# Design review: an antibody Fv against a cysteine-rich CPCC protein

The target was a cysteine-rich CPCC domain-containing protein from Gammaproteobacteria, possibly one domain of a longer chain.

Target sequence: MRDLPCPCCGFVTLECEYGSYDICPLCGWEDDAVQLANPTSEGGANSISLADAQMSLLNEYPITVRLAGGFRRGLGWRPLDANDLEAANVLKTVKHWHTIAVRFESEAYWLVNGTNDVKV

Starting design: VH: EVQLVQSGAEVKKPGASVKVSCKASGYTFTSFMMHWVRQAPGQGLEWIGGIVPLSGVAKYRRKFQGRVTMTADTSTSTVYMELSSLRSEDTAVYYCTRRVYLGRGAAFDYWGQGTLVTVSS VL: DVQVTQSPSSLSASVGDRVTITCRSSQSILNPYLGNLLSWYLHKPGKAPQLLIYGASSRASGVPDRFSGSGSGTDFTLTISSLQPEDFATYYCLQLYSSPLTFGQGTKVEIK

Computed backbone of the complex, before any changes:
Amino acid sequence: MRDLPCPCCGFVTLECEYGSYDICPLCGWEDDAVQLANPTSEGGANSISLADAQMSLLNEYPITVRLAGGFRRGLGWRPLDANDLEAANVLKTVKHWHTIAVRFESEAYWLVNGTNDVKV
Amino acid sequence: EVQLVQSGAEVKKPGASVKVSCKASGYTFTSFMMHWVRQAPGQGLEWIGGIVPLSGVAKYRRKFQGRVTMTADTSTSTVYMELSSLRSEDTAVYYCTRRVYLGRGAAFDYWGQGTLVTVSS
Amino acid sequence: DVQVTQSPSSLSASVGDRVTITCRSSQSILNPYLGNLLSWYLHKPGKAPQLLIYGASSRASGVPDRFSGSGSGTDFTLTISSLQPEDFATYYCLQLYSSPLTFGQGTKVEIK
């Protein structure tokens, strides 16, 4: 079991798997696995979407910041991109979208594979 | 105006189950978590768990895990808490309450009127 | 688990007195973005709890100015500057920093 990057801020603040409903001790994102699957969706454990929360957060902690509050930013973590947002909007047209969740590190689209090529 | 209206008092025997309802009005039901808190006679407030109404996903305090089930019905804006295998120490007033983030800070800002559940032989 | 401990467990006071109640957390409950995740409630028998203070120091809507909150991190205080007849009740702090959410034991404020 290992600590995981918060999907919103990228700092390694969460434990084990996603969907814990723990609050990120750095950025305040509450770990709602359904909102992780639907990053443009409001009205989960967080009143705002992951996309909106991250936009505000990246103004305060630009991606060049690698250490904050005693946490390191995950090397594999990346911010949401246009493809993530487009996929989320398409997914929201499916009737059962609010039951779809991301829980496992292997499902986490905000994590790029490996540590090999990300330059700070 | 925000209102949380709970179902009426219940009298149960040990080993039975109880299901308490909490109907919300005056706000967007799916935008906030709903939590349940109880108070046994002569005791303080005790958090039981919370539910995300949109997804139906709930988290419970460990001591209630396996005995409590929380559900939500978005079509009626109602959350339910069912507690099974009742014991005399489950006698309490049960409250639903809305959890909100308020700029800086969080709170239970609105509460139901409470539902007395009495467990007696 | 985060524990919060209130003191005193009870106190006797007269109308007009200044009342101070403390809540101490077993670890910091300050989130850099969300602030102090501590709230204060008033509870009277037969009524629902009422939110008084959120974010350690912010008064909820409709709460009189005589109620104030202070503190940060681990040590928090609720102050009633001039106790009124309707203020005789039990007061609770609540941490919302991590599950399980935990209340203090309560402080009963009684007529002297």

The starting design, a pair of heavy-chain and light-chain variable domains, could not be placed reliably on the target. Every structure and binding outcome here came from computation, and none was measured. Residues are numbered sequentially along each chain, not by an antibody scheme.

## The light-chain CDR-L1 loop

The first candidate, light-chain L34D, was predicted to bind more weakly than the start. Neither the leucine nor the aspartate version had a dependable pose, so contacts could not explain the loss.

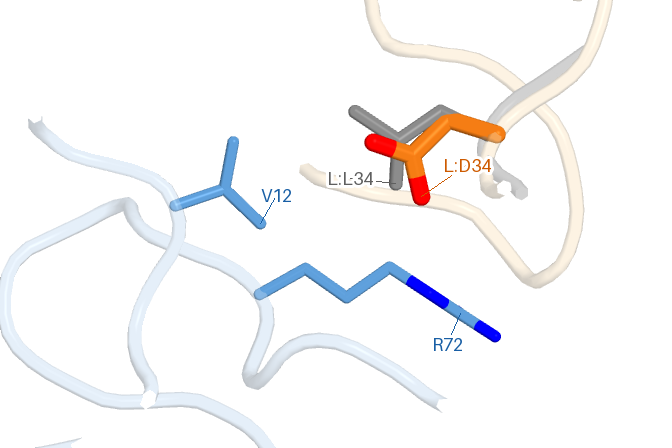
Light-chain L34D near target V12 and R72, with the old binder laid onto the new pose, the old side chain gray, the new one orange and target residues blue. Each close-up shows one of several predicted models, with close polar atoms joined by dashes; the text goes by what most predictions agree on, which may be fewer bonds.

Light-chain L34K came out ahead in the prediction and became the running best. The Fv now had a defined pose, with the lysine against target G28. The target is rich in acidic residues, which may explain why lysine fared better than aspartate, although this lysine formed no salt bridge.

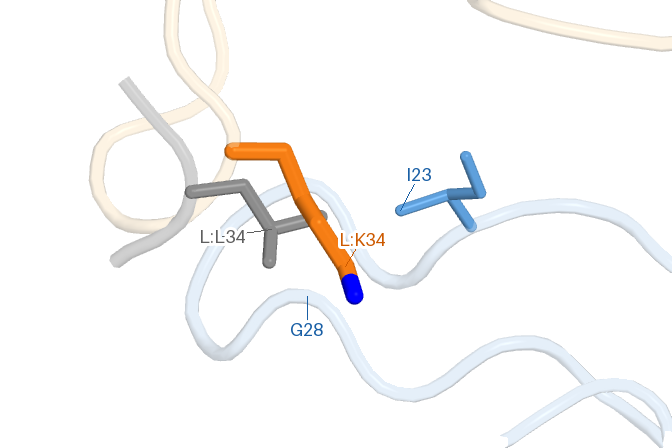
Light-chain L34K with target I23 and G28.

## Heavy-chain CDR-H3 and CDR-H2

Heavy-chain Y101K, in CDR-H3, brought a large predicted loss. The tyrosine had rested against target I23 and hydrogen-bonded to target E30, both strand residues. With lysine, the pose became uncertain. A positive charge might seem suited to that glutamate, but it apparently could not replace a ring and hydroxyl that served a nonpolar and a polar partner together.

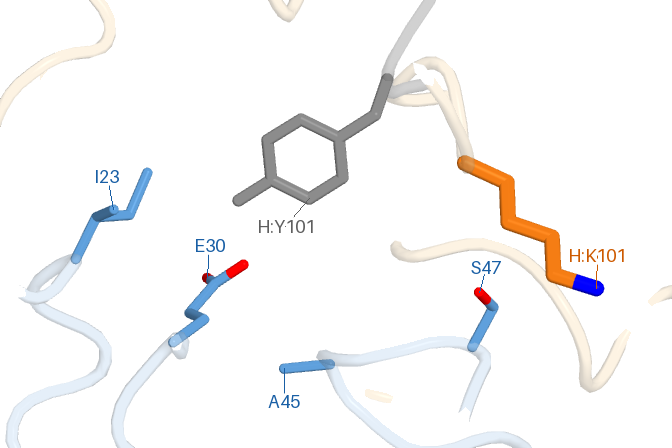
Heavy-chain Y101K laid onto the earlier design's pose, with target I23, E30, A45 and S47.

With heavy-chain V57D, in CDR-H2, the Fv was predicted to bind much more tightly. The valine had lain against target Y21 and hydrogen-bonded to it through the backbone. Aspartate also packed and hydrogen-bonded there, and added a salt bridge to target R103, the likeliest source of the gain. Light-chain Y33 lost its contact with target Y61, but the mutation was carried forward.

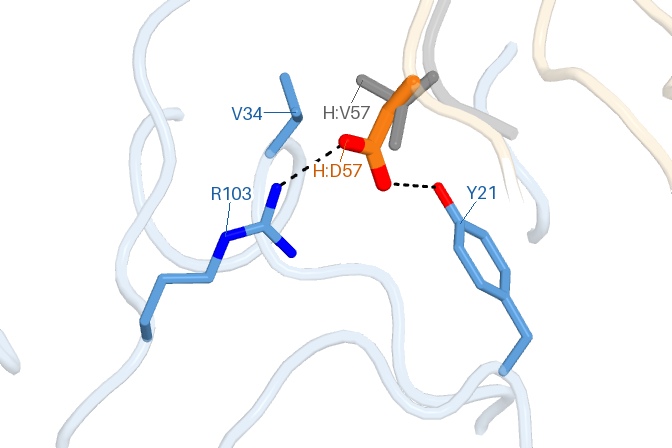
Heavy-chain V57D with target Y21, V34 and R103.

Heavy-chain D57L + light-chain K34V came out behind the new running best in the prediction. Leucine still met target Y21 but lacked the hydrogen bond and salt bridge, while valine only grazed target C27 and G28. Heavy-chain L54 gained contact with target W97 and H98, and heavy-chain Y101 switched its hydrogen bond from target E30 to the G28 backbone. Packing was lost between heavy-chain M33 and target Y21, and between light-chain Y33 and target L26. The two mutations' effects could not be separated.

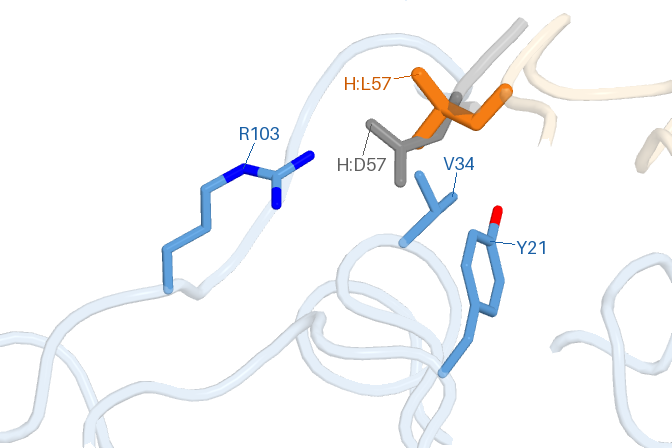
Heavy-chain D57L with target Y21, V34 and R103.

Heavy-chain D57F alone was predicted to bind much more weakly. Phenylalanine kept the packing against target Y21 but neither polar interaction, and heavy-chain M33 again lost Y21. This suggested that nonpolar bulk was a poor substitute for a carboxylate facing target R103.

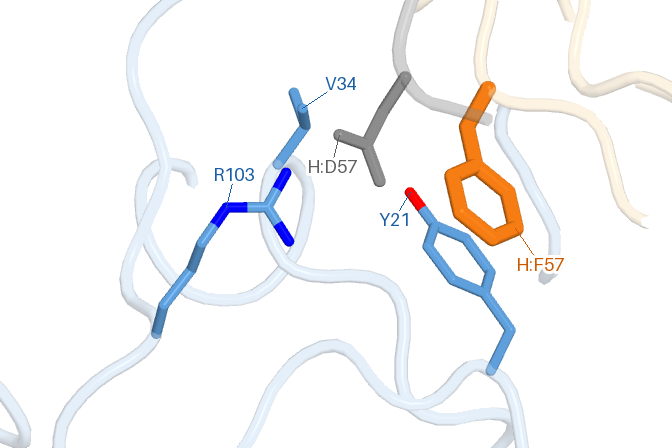
Heavy-chain D57F with target Y21, V34 and R103.

## CDR-L1 along the target backbone

Light-chain N31S + P32L produced a predicted loss. Serine preserved the asparagine's hydrogen bond to the target C24 backbone and added contact with target P25. Where proline had only brushed target P25 and L26, leucine made a backbone-to-backbone hydrogen bond with the former and packed against the latter.

Light-chain Y33 exchanged its packing on target L26 for a backbone hydrogen bond, while heavy-chain D57 met target V34 and came close to target D32. Repulsion between those aspartates may have offset the added contacts.

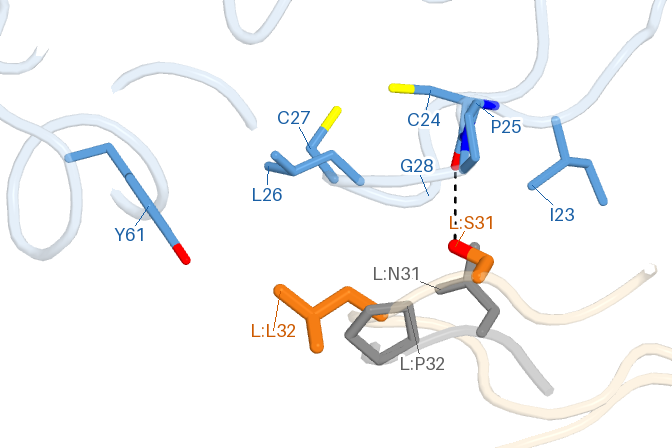
Light-chain N31S + P32L with target I23 through G28 and Y61.

## Heavy-chain CDR-H2 and CDR-H1

The prediction put heavy-chain S55H + D57I behind the running best. Serine had touched target V34, and histidine extended that contact to target D32 and H98, hydrogen-bonding to D32. Isoleucine packed against target Y21 with a backbone hydrogen bond but gave up the R103 salt bridge. Light-chain Y33 gained a hydrogen bond to target S56 and lost L26, while heavy-chain M33 and Y101 lost their packing on target Y21 and I23, respectively. The missing salt bridge plausibly contributed, though neither mutation was tested alone.

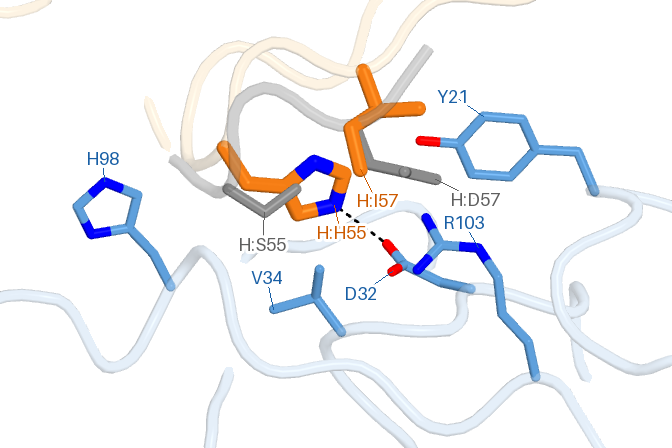
Heavy-chain S55H + D57I with target Y21, D32, V34, H98 and R103.

Heavy-chain F32H, in CDR-H1, left predicted binding about the same and was not kept. Neither ring made a lasting contact with the target, which probably explained the tolerance.

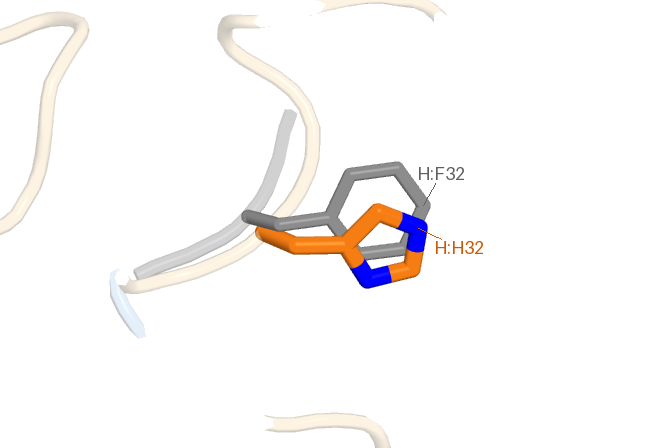
Heavy-chain F32H, with no target residue close enough to be drawn.

## CDR-L1 beside the target helix

Light-chain Y33K + K34L gave a predicted gain and became the running best. The tyrosine had packed against target L26, C27 and L57 and hydrogen-bonded to E60 in a target helix. Lysine kept the C27 contact and formed a salt bridge with E60. Light-chain position 34, back to its original leucine, now covered target I23 as well as G28.

The pair seemed to place a charge beside an acid and a nonpolar side chain on a nonpolar patch. Credit belonged to the combination, particularly since lysine had earlier outperformed leucine at position 34.

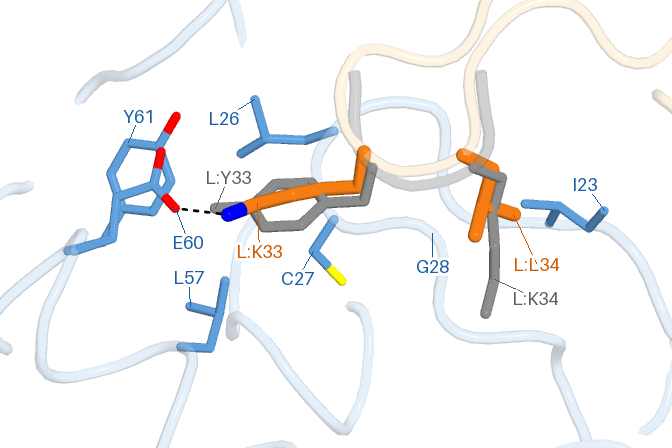
Light-chain Y33K + K34L with target I23, L26, C27, G28, L57, E60 and Y61.

## CDR-H3 and CDR-L1 around target P25 to E30

Heavy-chain R99K, in CDR-H3, came out roughly level in the prediction, and arginine stayed. Lysine retained the salt bridge to target E30 but lost the hydrogen bond to the target A45 backbone, suggesting that charge mattered more than that bond.

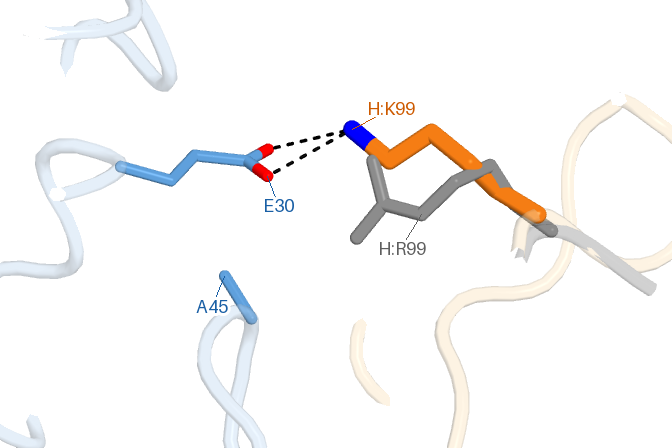
Heavy-chain R99K with target E30 and A45.

Light-chain P32F made little predicted difference and was not carried forward. In place of proline's glancing contacts, phenylalanine packed against target L26 and G69 and made a backbone hydrogen bond with target P25, which light-chain N31 now touched too. However, light-chain K33 lost its salt bridge and light-chain L34 lost target I23, so the changes may have cancelled.

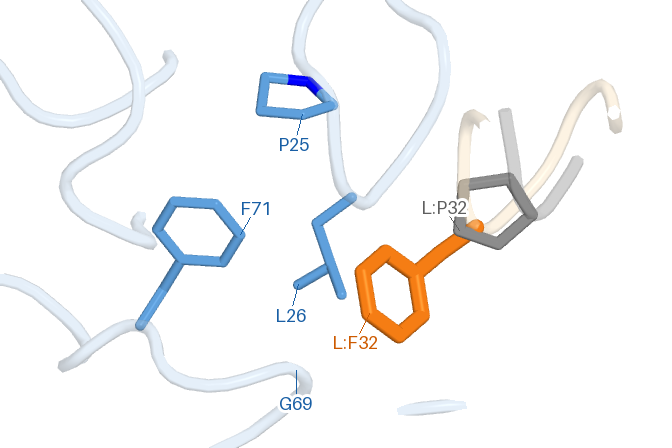
Light-chain P32F with target P25, L26, G69 and F71.

## CDR-H2, CDR-L3 and CDR-H3

Heavy-chain L54I + light-chain Y97D was predicted to bind more weakly. The CDR-H2 leucine had skimmed target S41, E42, G43 and H98, whereas isoleucine settled against target W97. In CDR-L3, tyrosine had lightly touched target I23 and P25, and aspartate brushed only I23. An acid beside that nonpolar patch may have been costly, but either mutation could have been responsible.

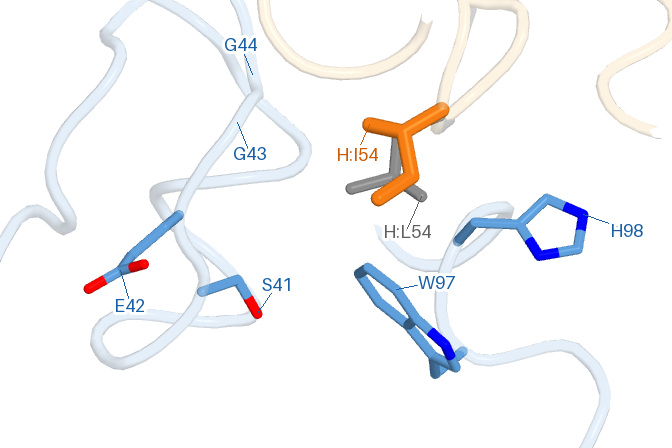
Heavy-chain L54I with target S41, E42, G43, G44, W97 and H98.

Heavy-chain S55T fell behind in the prediction. Threonine kept serine's contact with target V34 and reached target H98, but heavy-chain V52 lost its packing against target A45. The extra methyl group may have nudged CDR-H2 out of a better fit.

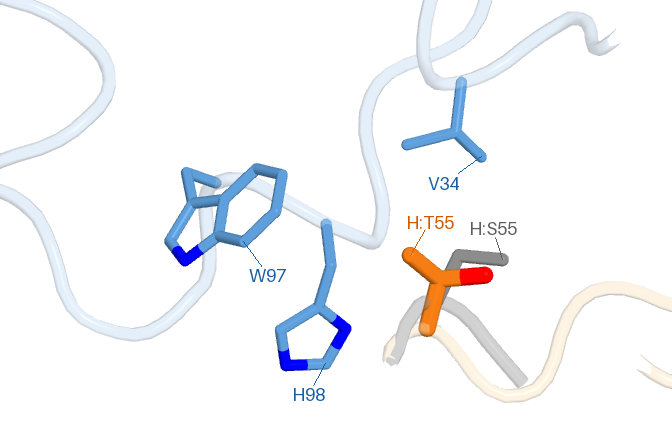
Heavy-chain S55T with target V34, W97 and H98.

Heavy-chain Y101D caused a large predicted loss. Aspartate lost both the packing on target I23 and the hydrogen bond to target E30, and scarcely reached target S47. Since both charges fared badly here, removing the tyrosine was the likely common cause.

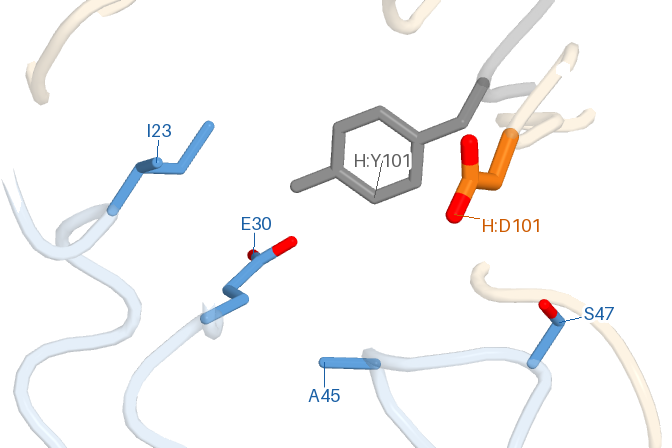
Heavy-chain Y101D with target I23, E30, A45 and S47.

## The whole interface

The best design overall came from the light-chain Y33K + K34L candidate. It differed from the start only by heavy-chain V57D + light-chain Y33K, yet had a confidently modelled interface and was predicted to bind much more tightly.

Best design: VH: EVQLVQSGAEVKKPGASVKVSCKASGYTFTSFMMHWVRQAPGQGLEWIGGIVPLSGDAKYRRKFQGRVTMTADTSTSTVYMELSSLRSEDTAVYYCTRRVYLGRGAAFDYWGQGTLVTVSS VL: DVQVTQSPSSLSASVGDRVTITCRSSQSILNPKLGNLLSWYLHKPGKAPQLLIYGASSRASGVPDRFSGSGSGTDFTLTISSLQPEDFATYYCLQLYSSPLTFGQGTKVEIK

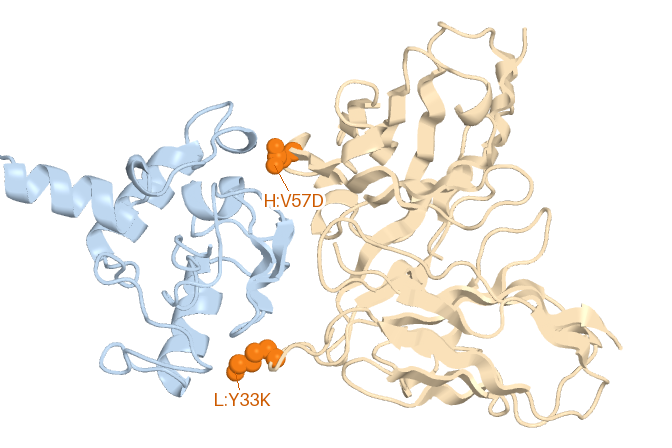
The whole final complex, with the target pale blue, the binder pale orange and side chains that differ from the start as orange spheres.

On the heavy chain, the predictions favored tyrosine at 101, spanning target I23 and E30, and aspartate at 57, engaging target Y21 and R103. Either arginine or lysine served at 99, opposite target E30, and a small serine suited 55. Heavy-chain M33, V52 and K59 also packed around target Y21 but were never varied. On the light chain, the predictions favored lysine at 33, facing target E60, paired with leucine at 34 over target I23 and G28, while light-chain N31 held the target C24 backbone.

The predictions argued against charged replacements at heavy-chain 101, nonpolar residues at heavy-chain 57 and, without a reliable pose to explain it, aspartate at light-chain 34. Candidates that added packing on target W97 or H98 all came out behind, though most carried two mutations. Overall, the predictions favored preserving the salt bridges and the packing around target Y21 and I23 over reaching for extra contacts.